Designing a minibinder against a DUF1311 domain-containing protein

The target is a DUF1311 domain-containing protein from Hyphomicrobiales.

Target sequence: MSLNDAQGSCSAANADYSAMWDCVRGRVANGTAGMMNNEMGIRYMAYGDALNEQYRAGQVSSAQAKYLLSQELARGNAEFNAKYHPTVCRTQVVFGTLQTMCN

Starting binder: MSREEKLRIVLQQISNALMQQKYGAEILREAVEDDPEWVRTQALKGLRGLEAIERFIEEAEELSPEEMEKLIRKAEELKREYEEILREVS

Predicted starting complex, target first:
């Protein structure tokens, strides 16, 4: 199960951001989802933790936190493709942010 | 890189982009009552993103016509979801 799949299913199952984030963390911790050892995955997990603190402090809504988390995942995916697949067209879209690059 | 590897990467890129748009629509539906102006702004951006995905699909040399048609249909189904969201907040 990819981080994309884990985030999507956890988001659909949990309206509350903290509950959604606990779901994602659990799947990563038990080895069901994600790659913990790459730079983009590590950054994603740290970003999600920081969002949870902001959410618990009332600084963002659940929908806003989920939206920001999705943008961070998409950013990590784009960086991975740019680093390891530079000779192929790359596209990443989250809520109208699109970057298409062909080599 | 082999032709098969390029095709696999392109299909994964398109699938990921469409998946993100699908989850984006689900997130926006959750926020319709609480923040309709934010939802409207993001839904309009989502439609423009789907149009960009369609252009990427149409320009991808690795895709067969059948693969292209299938992916365009998925993008169009998602555009209808964003249009429904826009109707709810207008």
């Amino acid at each position: 199960m990819s981080l994309n799949d884990a985030q999507g299913s956890c988001s659909a199952a949990n309206a509350d951001y903290s509950a959604m984030w606990d779901c994602v963390r659990g799947r990563v911790a038990n080895g069901t989802a994600g790659m913990m050892n790459n730079e983009m995955g590590i950054r994603y997990m740290a970003y999600g933790d920081a969002l949870n603190e902001q959410y618990r402090a009332g600084q963002v809504s659940s929908a806003q936190a989920k939206y920001l988390l999705s943008q961070e995942l998409a950013r990590g995916n784009a960086e991975f493709n740019a680093k390891y697949h530079p000779t192929v067209c790359r596209t990443q879209v989250v809520f109208g942010t699109l970057q298409t690059m062909c080599n | 890189m082999s032709r098969e590897e390029k095709l696999r990467i392109v299909l994964q890129q398109i699938s990921n982009a469409l998946m993100q748009q699908k989850y984006g629509a689900e997130i926006l539906r959750e926020a319709v009552e609480d923040d309709p102006e934010w939802v409207r702004t993001q839904a309009l951006k989502g439609l423009r993103g789907l149009e960009a995905i369609e252009r990427f699909i149409e320009e991808a040399e690795e895709l067969s016509p059948e693969e292209m048609e299938k992916l365009i249909r998925k993008a169009e189904e998602l555009k209808r979801e964003y249009e429904e969201i826009l109707r709810e907040v207008s």

Every structure and outcome here is a computed prediction, with no measured affinity behind it.

Does A to M at position 52, in the binder's second helix, help or hurt predicted binding? Neither. The starting design has no reliable placement on the target, and the longer, flexible methionine does not supply one. The start remains the working design.

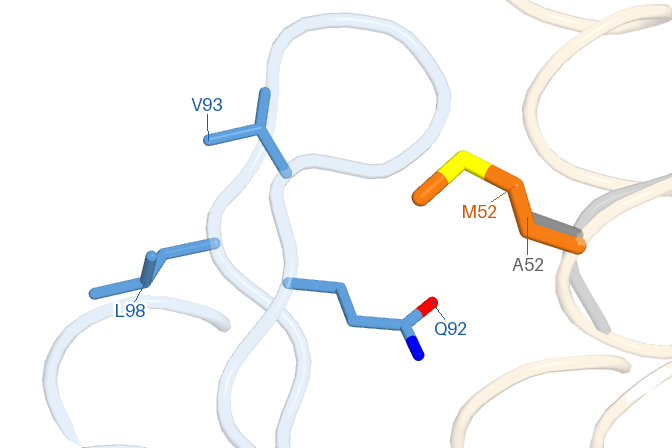
A to M at position 52 near target Q92, V93 and L98, with the old side chain gray, the new one orange and target residues blue. Each close-up shows one of several predicted models, with close polar atoms joined by dashes; some don't hold up in repeat predictions, and the text doesn't count them.

With I to V at position 9, in the first helix, is the binder expected to hold more tightly or more loosely? About as tightly as before. Valine trims a carbon but stays branched and hydrophobic. The binding pose is still uncertain, and isoleucine stays.

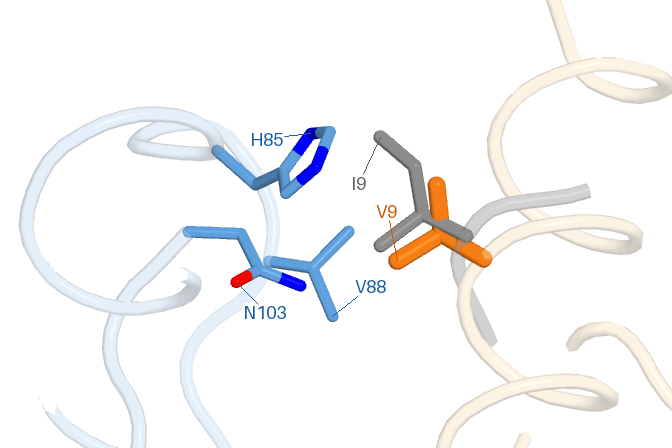
I to V at position 9, with target H85, V88 and N103.

Do I to Q at position 9 and V to T at position 10 make a better predicted binder? No, a worse one. Both make the first helix more polar. Since valine is tolerated at 9, lost hydrophobic character may be the cost, but no dependable pose confirms this, and the pair is dropped.

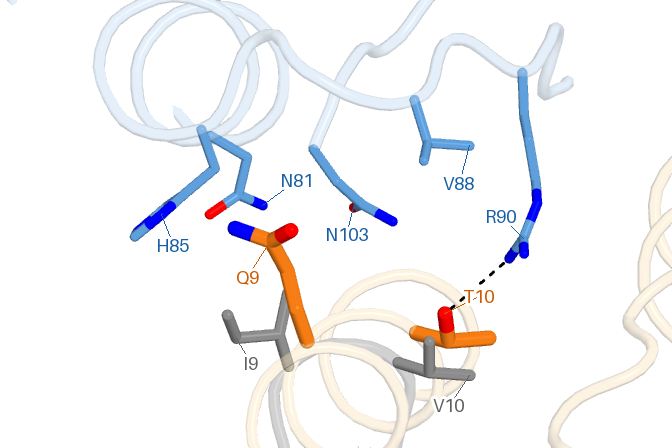
I to Q at position 9 and V to T at position 10, with target N81, H85, V88, R90 and N103.

Do M to T at position 19 and W to F at position 38 help or hurt? They hurt, by prediction. Each helix gives up some nonpolar bulk, which might matter for packing, though the pose is too uncertain to say. Neither is kept.

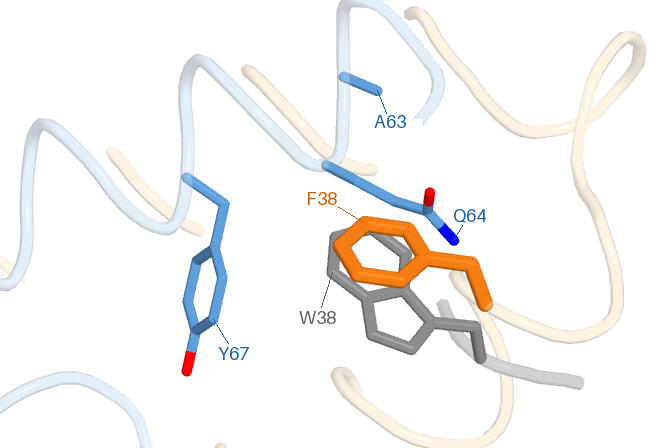
W to F at position 38, with target A63, Q64 and Y67.

Would M to I at position 1 and E to N at position 30 tighten or loosen the modelled binding? They loosen it. The binder's opening loop gains a branched side chain and its first helix loses a negative charge. No trustworthy contacts explain the result, and both are discarded.

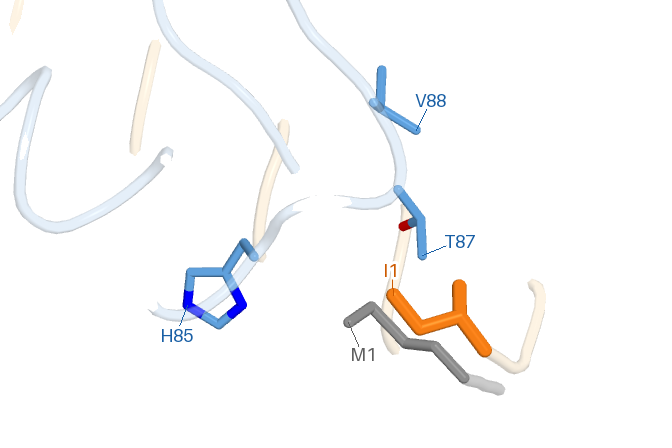
M to I at position 1, with target H85, T87 and V88.

Is the variant with Q to D at position 20 and I to P at position 27 predicted to be better? No, worse. Both sit in the first helix, and the pose remains unsettled. Proline cannot donate a backbone hydrogen bond and aspartate is a poor helix former, so a weakened helix is a plausible cause. The working design stands.

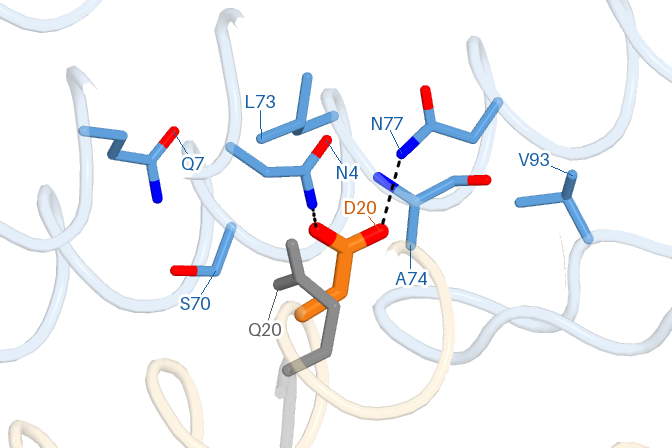
Q to D at position 20, with target N4, S70, A74 and N77.

Are E to D at position 54 and F to K at position 56 expected to help or hurt? They hurt. In the second helix, an acid shortens and an aromatic ring gives way to a positive charge. Losing the ring could remove packing surface, but the docking is too doubtful to tell. Both are set aside.

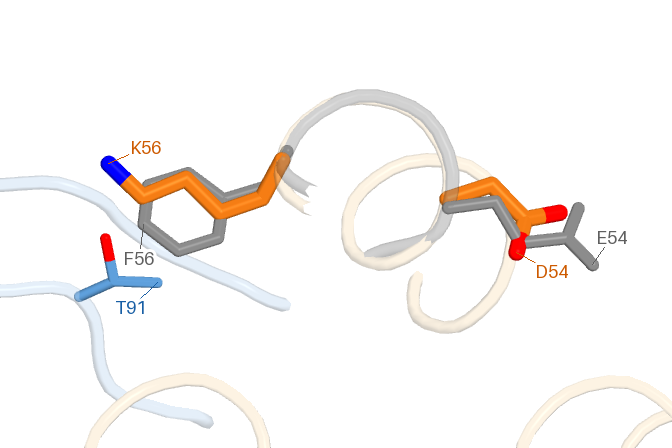
F to K at position 56 and E to D at position 54, with target T91 and the old binder laid onto the new pose.

Does Q to I at position 13 give tighter or looser predicted binding? Tighter. The binder now settles into a credible pose, with I13 in its first helix resting against target N81. A compact hydrophobic side chain probably gives this face a firmer foothold than flexible, polar glutamine. This variant becomes the working design.

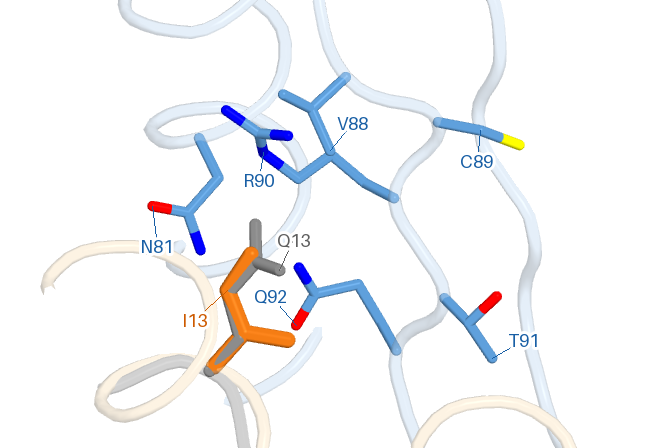
Q to I at position 13, with target N81 and V88 through Q92.

Do Q to P at position 42 and E to Q at position 62, both in the second helix, yield a better predicted binder? Yes. Q42 both hydrogen-bonds to and lies against target Y67. Proline keeps only the packing, as its nonpolar ring suits an aromatic neighbor. Position 62 has no lasting target contact either way. The pose also shifts, so that binder K6 hydrogen-bonds to the backbone of target N103 and binder R48 meets target F95. The gain may come from this repositioning, and both substitutions carry forward.

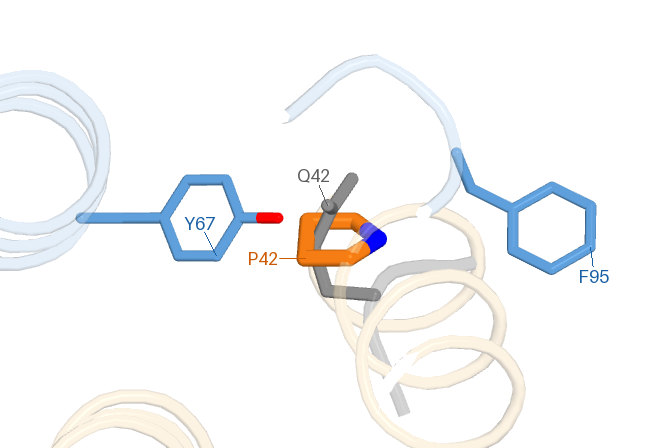
Q to P at position 42, with target Y67 and F95.

Do I to L at position 53 and L to K at position 63 help or hurt the prediction? They hurt. In the second helix, I53 only grazes target Q99 and M101, whereas leucine leans on target L98. Position 63 stays clear of the target. The pose moves: binder I9, I13 and F56 gain packing on target V88, T91 and C89, respectively, but the recent K6 and R48 contacts vanish, as does I13's contact with target C102. The exchange is apparently a poor one, and the pair is left behind.

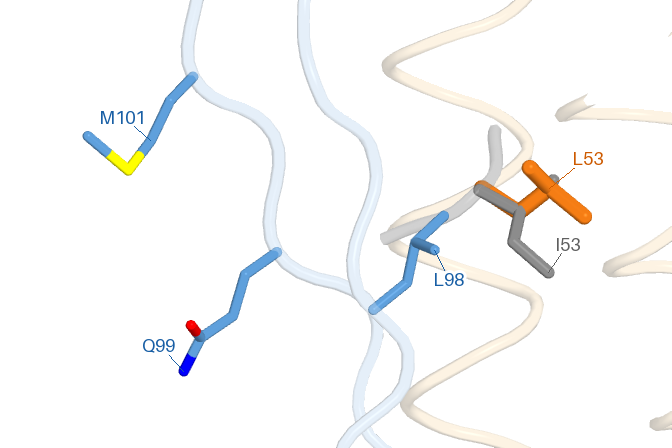
I to L at position 53, with target L98, Q99 and M101.

With G to N at position 24, should we expect a tighter or a looser grip? A tighter one. Glycine in the first helix makes no persistent target contact, while asparagine reaches target Y67 and hydrogen-bonds to target S70. A small amide seems to fill a gap beside the ring while pairing with the hydroxyl. Although binder I13 loses touch with target C102, N24 joins the working design.

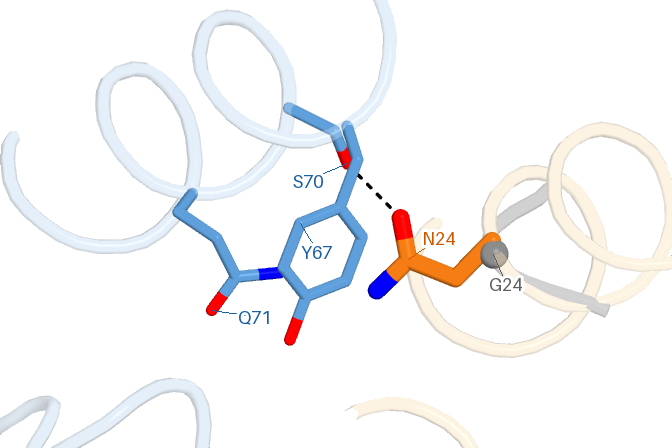
G to N at position 24, with target Y67, S70 and Q71.

Is the variant with Y to N at position 23 and D to E at position 35 the better predicted binder? Yes. In the first helix, tyrosine sits against target G8, while the smaller asparagine just brushes target N4 and G8. In the loop between the helices, D35 hydrogen-bonds to target Q64, and the longer glutamate reaches target S61 as well. That reach may explain the gain, though the substitutions are not tested apart. Both are kept.

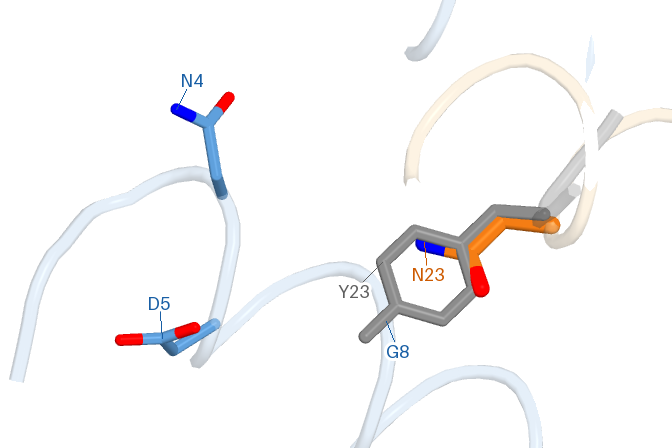
Y to N at position 23, with target N4, D5 and G8.

Do E to I at position 26 and I to M at position 27 help or hurt computed binding? They hurt badly. In the first helix, position 26 makes no stable target contact before or after. I27 nestles against target A63, K66 and Y67, whereas methionine lies against K66 and S70, and binder L28 picks up Y67. Branched isoleucine probably fits this patch better, though a hydrophobic residue left exposed at 26 could also cost. Neither survives.

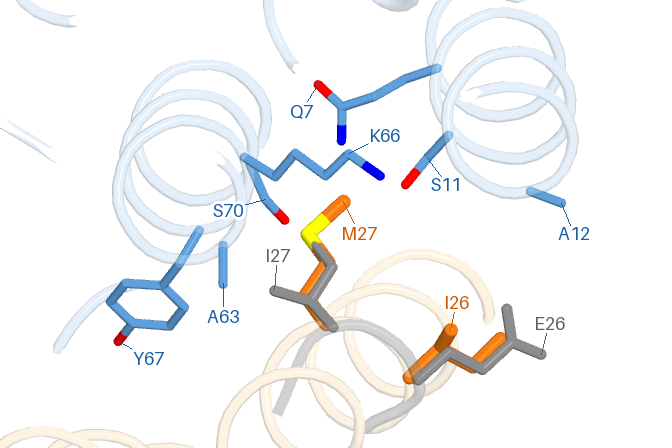
I to M at position 27 and E to I at position 26, with target A63, K66, Y67 and S70.

Do N to E at position 16 and Q to T at position 20, both in the first helix, tighten or loosen predicted binding? They tighten it. N16 scarcely reaches target N4, while glutamate accepts a hydrogen bond from target N81. Threonine preserves the hydrogen bond from position 20 to target N4 but gives up packing on target A74. The new bond to N81 is a likely, though unproven, source of the gain. Both enter the working design.

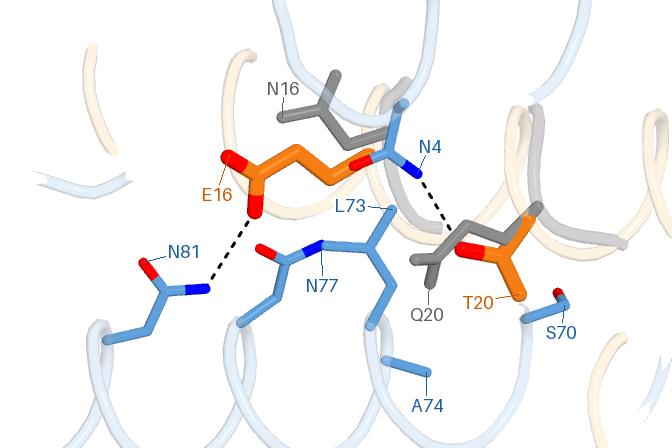
Q to T at position 20 and N to E at position 16, with target N4, A74, N77 and N81.

Is the binder predicted to improve with E to Q at position 16 and E to H at position 35? No, it worsens. Q16 retains the bond to target N81 and adds packing on target N77. In the loop, histidine loses glutamate's hydrogen bonds to target S61 and Q64 and merely skims S61. This points to position 35, although losing the charge at 16 may contribute. Both glutamates stay.

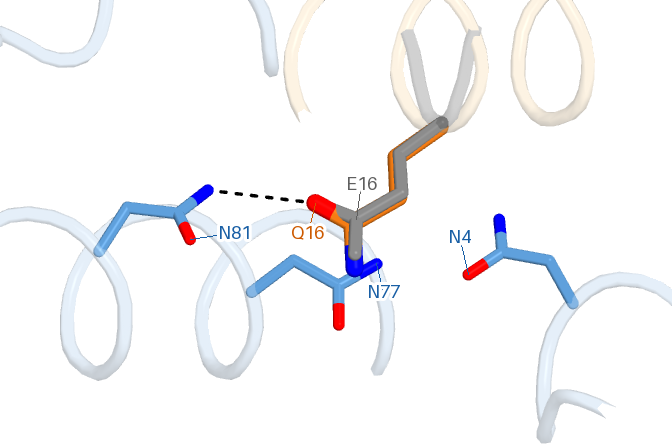
E to Q at position 16, with target N4, N77 and N81.

Do V to W at position 10 and E to Q at position 59 help or hurt? Neither, by prediction. In the first helix, valine hardly meets target V88, while tryptophan presses against V88 and C102. In the second, position 59 goes from a glancing contact with target M101 to glancing contacts with M101 and C102. The added contact brings no clear benefit, so the working design is unchanged.

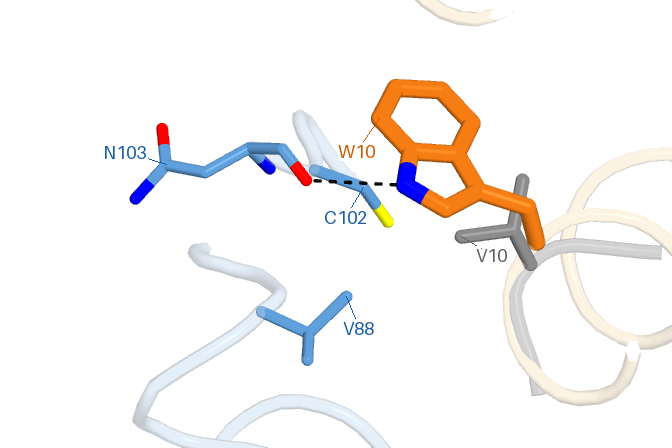
V to W at position 10, with target V88, C102 and N103.

The best design overall carries I13, E16, T20, N23, N24, E35, P42 and Q62. It is predicted to bind far better than the start, with a confidently modelled interface.

Final binder: MSREEKLRIVLQIISEALMTQKNNAEILREAVEDEPEWVRTPALKGLRGLEAIERFIEEAEQLSPEEMEKLIRKAEELKREYEEILREVS

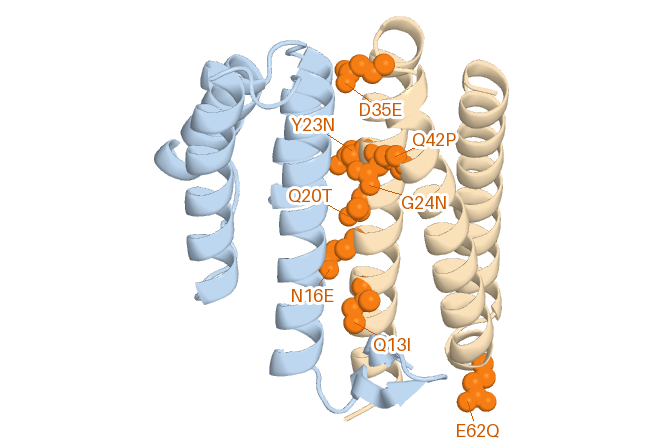
The whole final complex, with the target pale blue, the binder pale orange and side chains that differ from the start as orange spheres.

The predictions favor a binder that surrounds target Y67 and its helical neighbors with close packing: branched I27, aromatic W38, compact P42 and N24, whose amide also bonds to target S70. Nearby they favor acidic side chains with reach, with binder E35 bonding to target S61 and Q64, and binder E30 forming a salt bridge with target K66.

Further along, they favor hydrophobic I13 and hydrogen-bonding E16 at target N81. Small polar T20 and N23 bond to target N4, the latter through the target's backbone, with binder M19 packed alongside. Nonpolar side chains complete the interface: binder M1 on target V88, I9 on H85 and V88, and F56 on C102.

The predictions argue against proline or methionine at binder position 27, histidine at 35, polar residues at 9 and 56, and smaller side chains at 19 and 38, although each warning comes from a paired substitution. Extra bulk at position 10 shows no predicted advantage.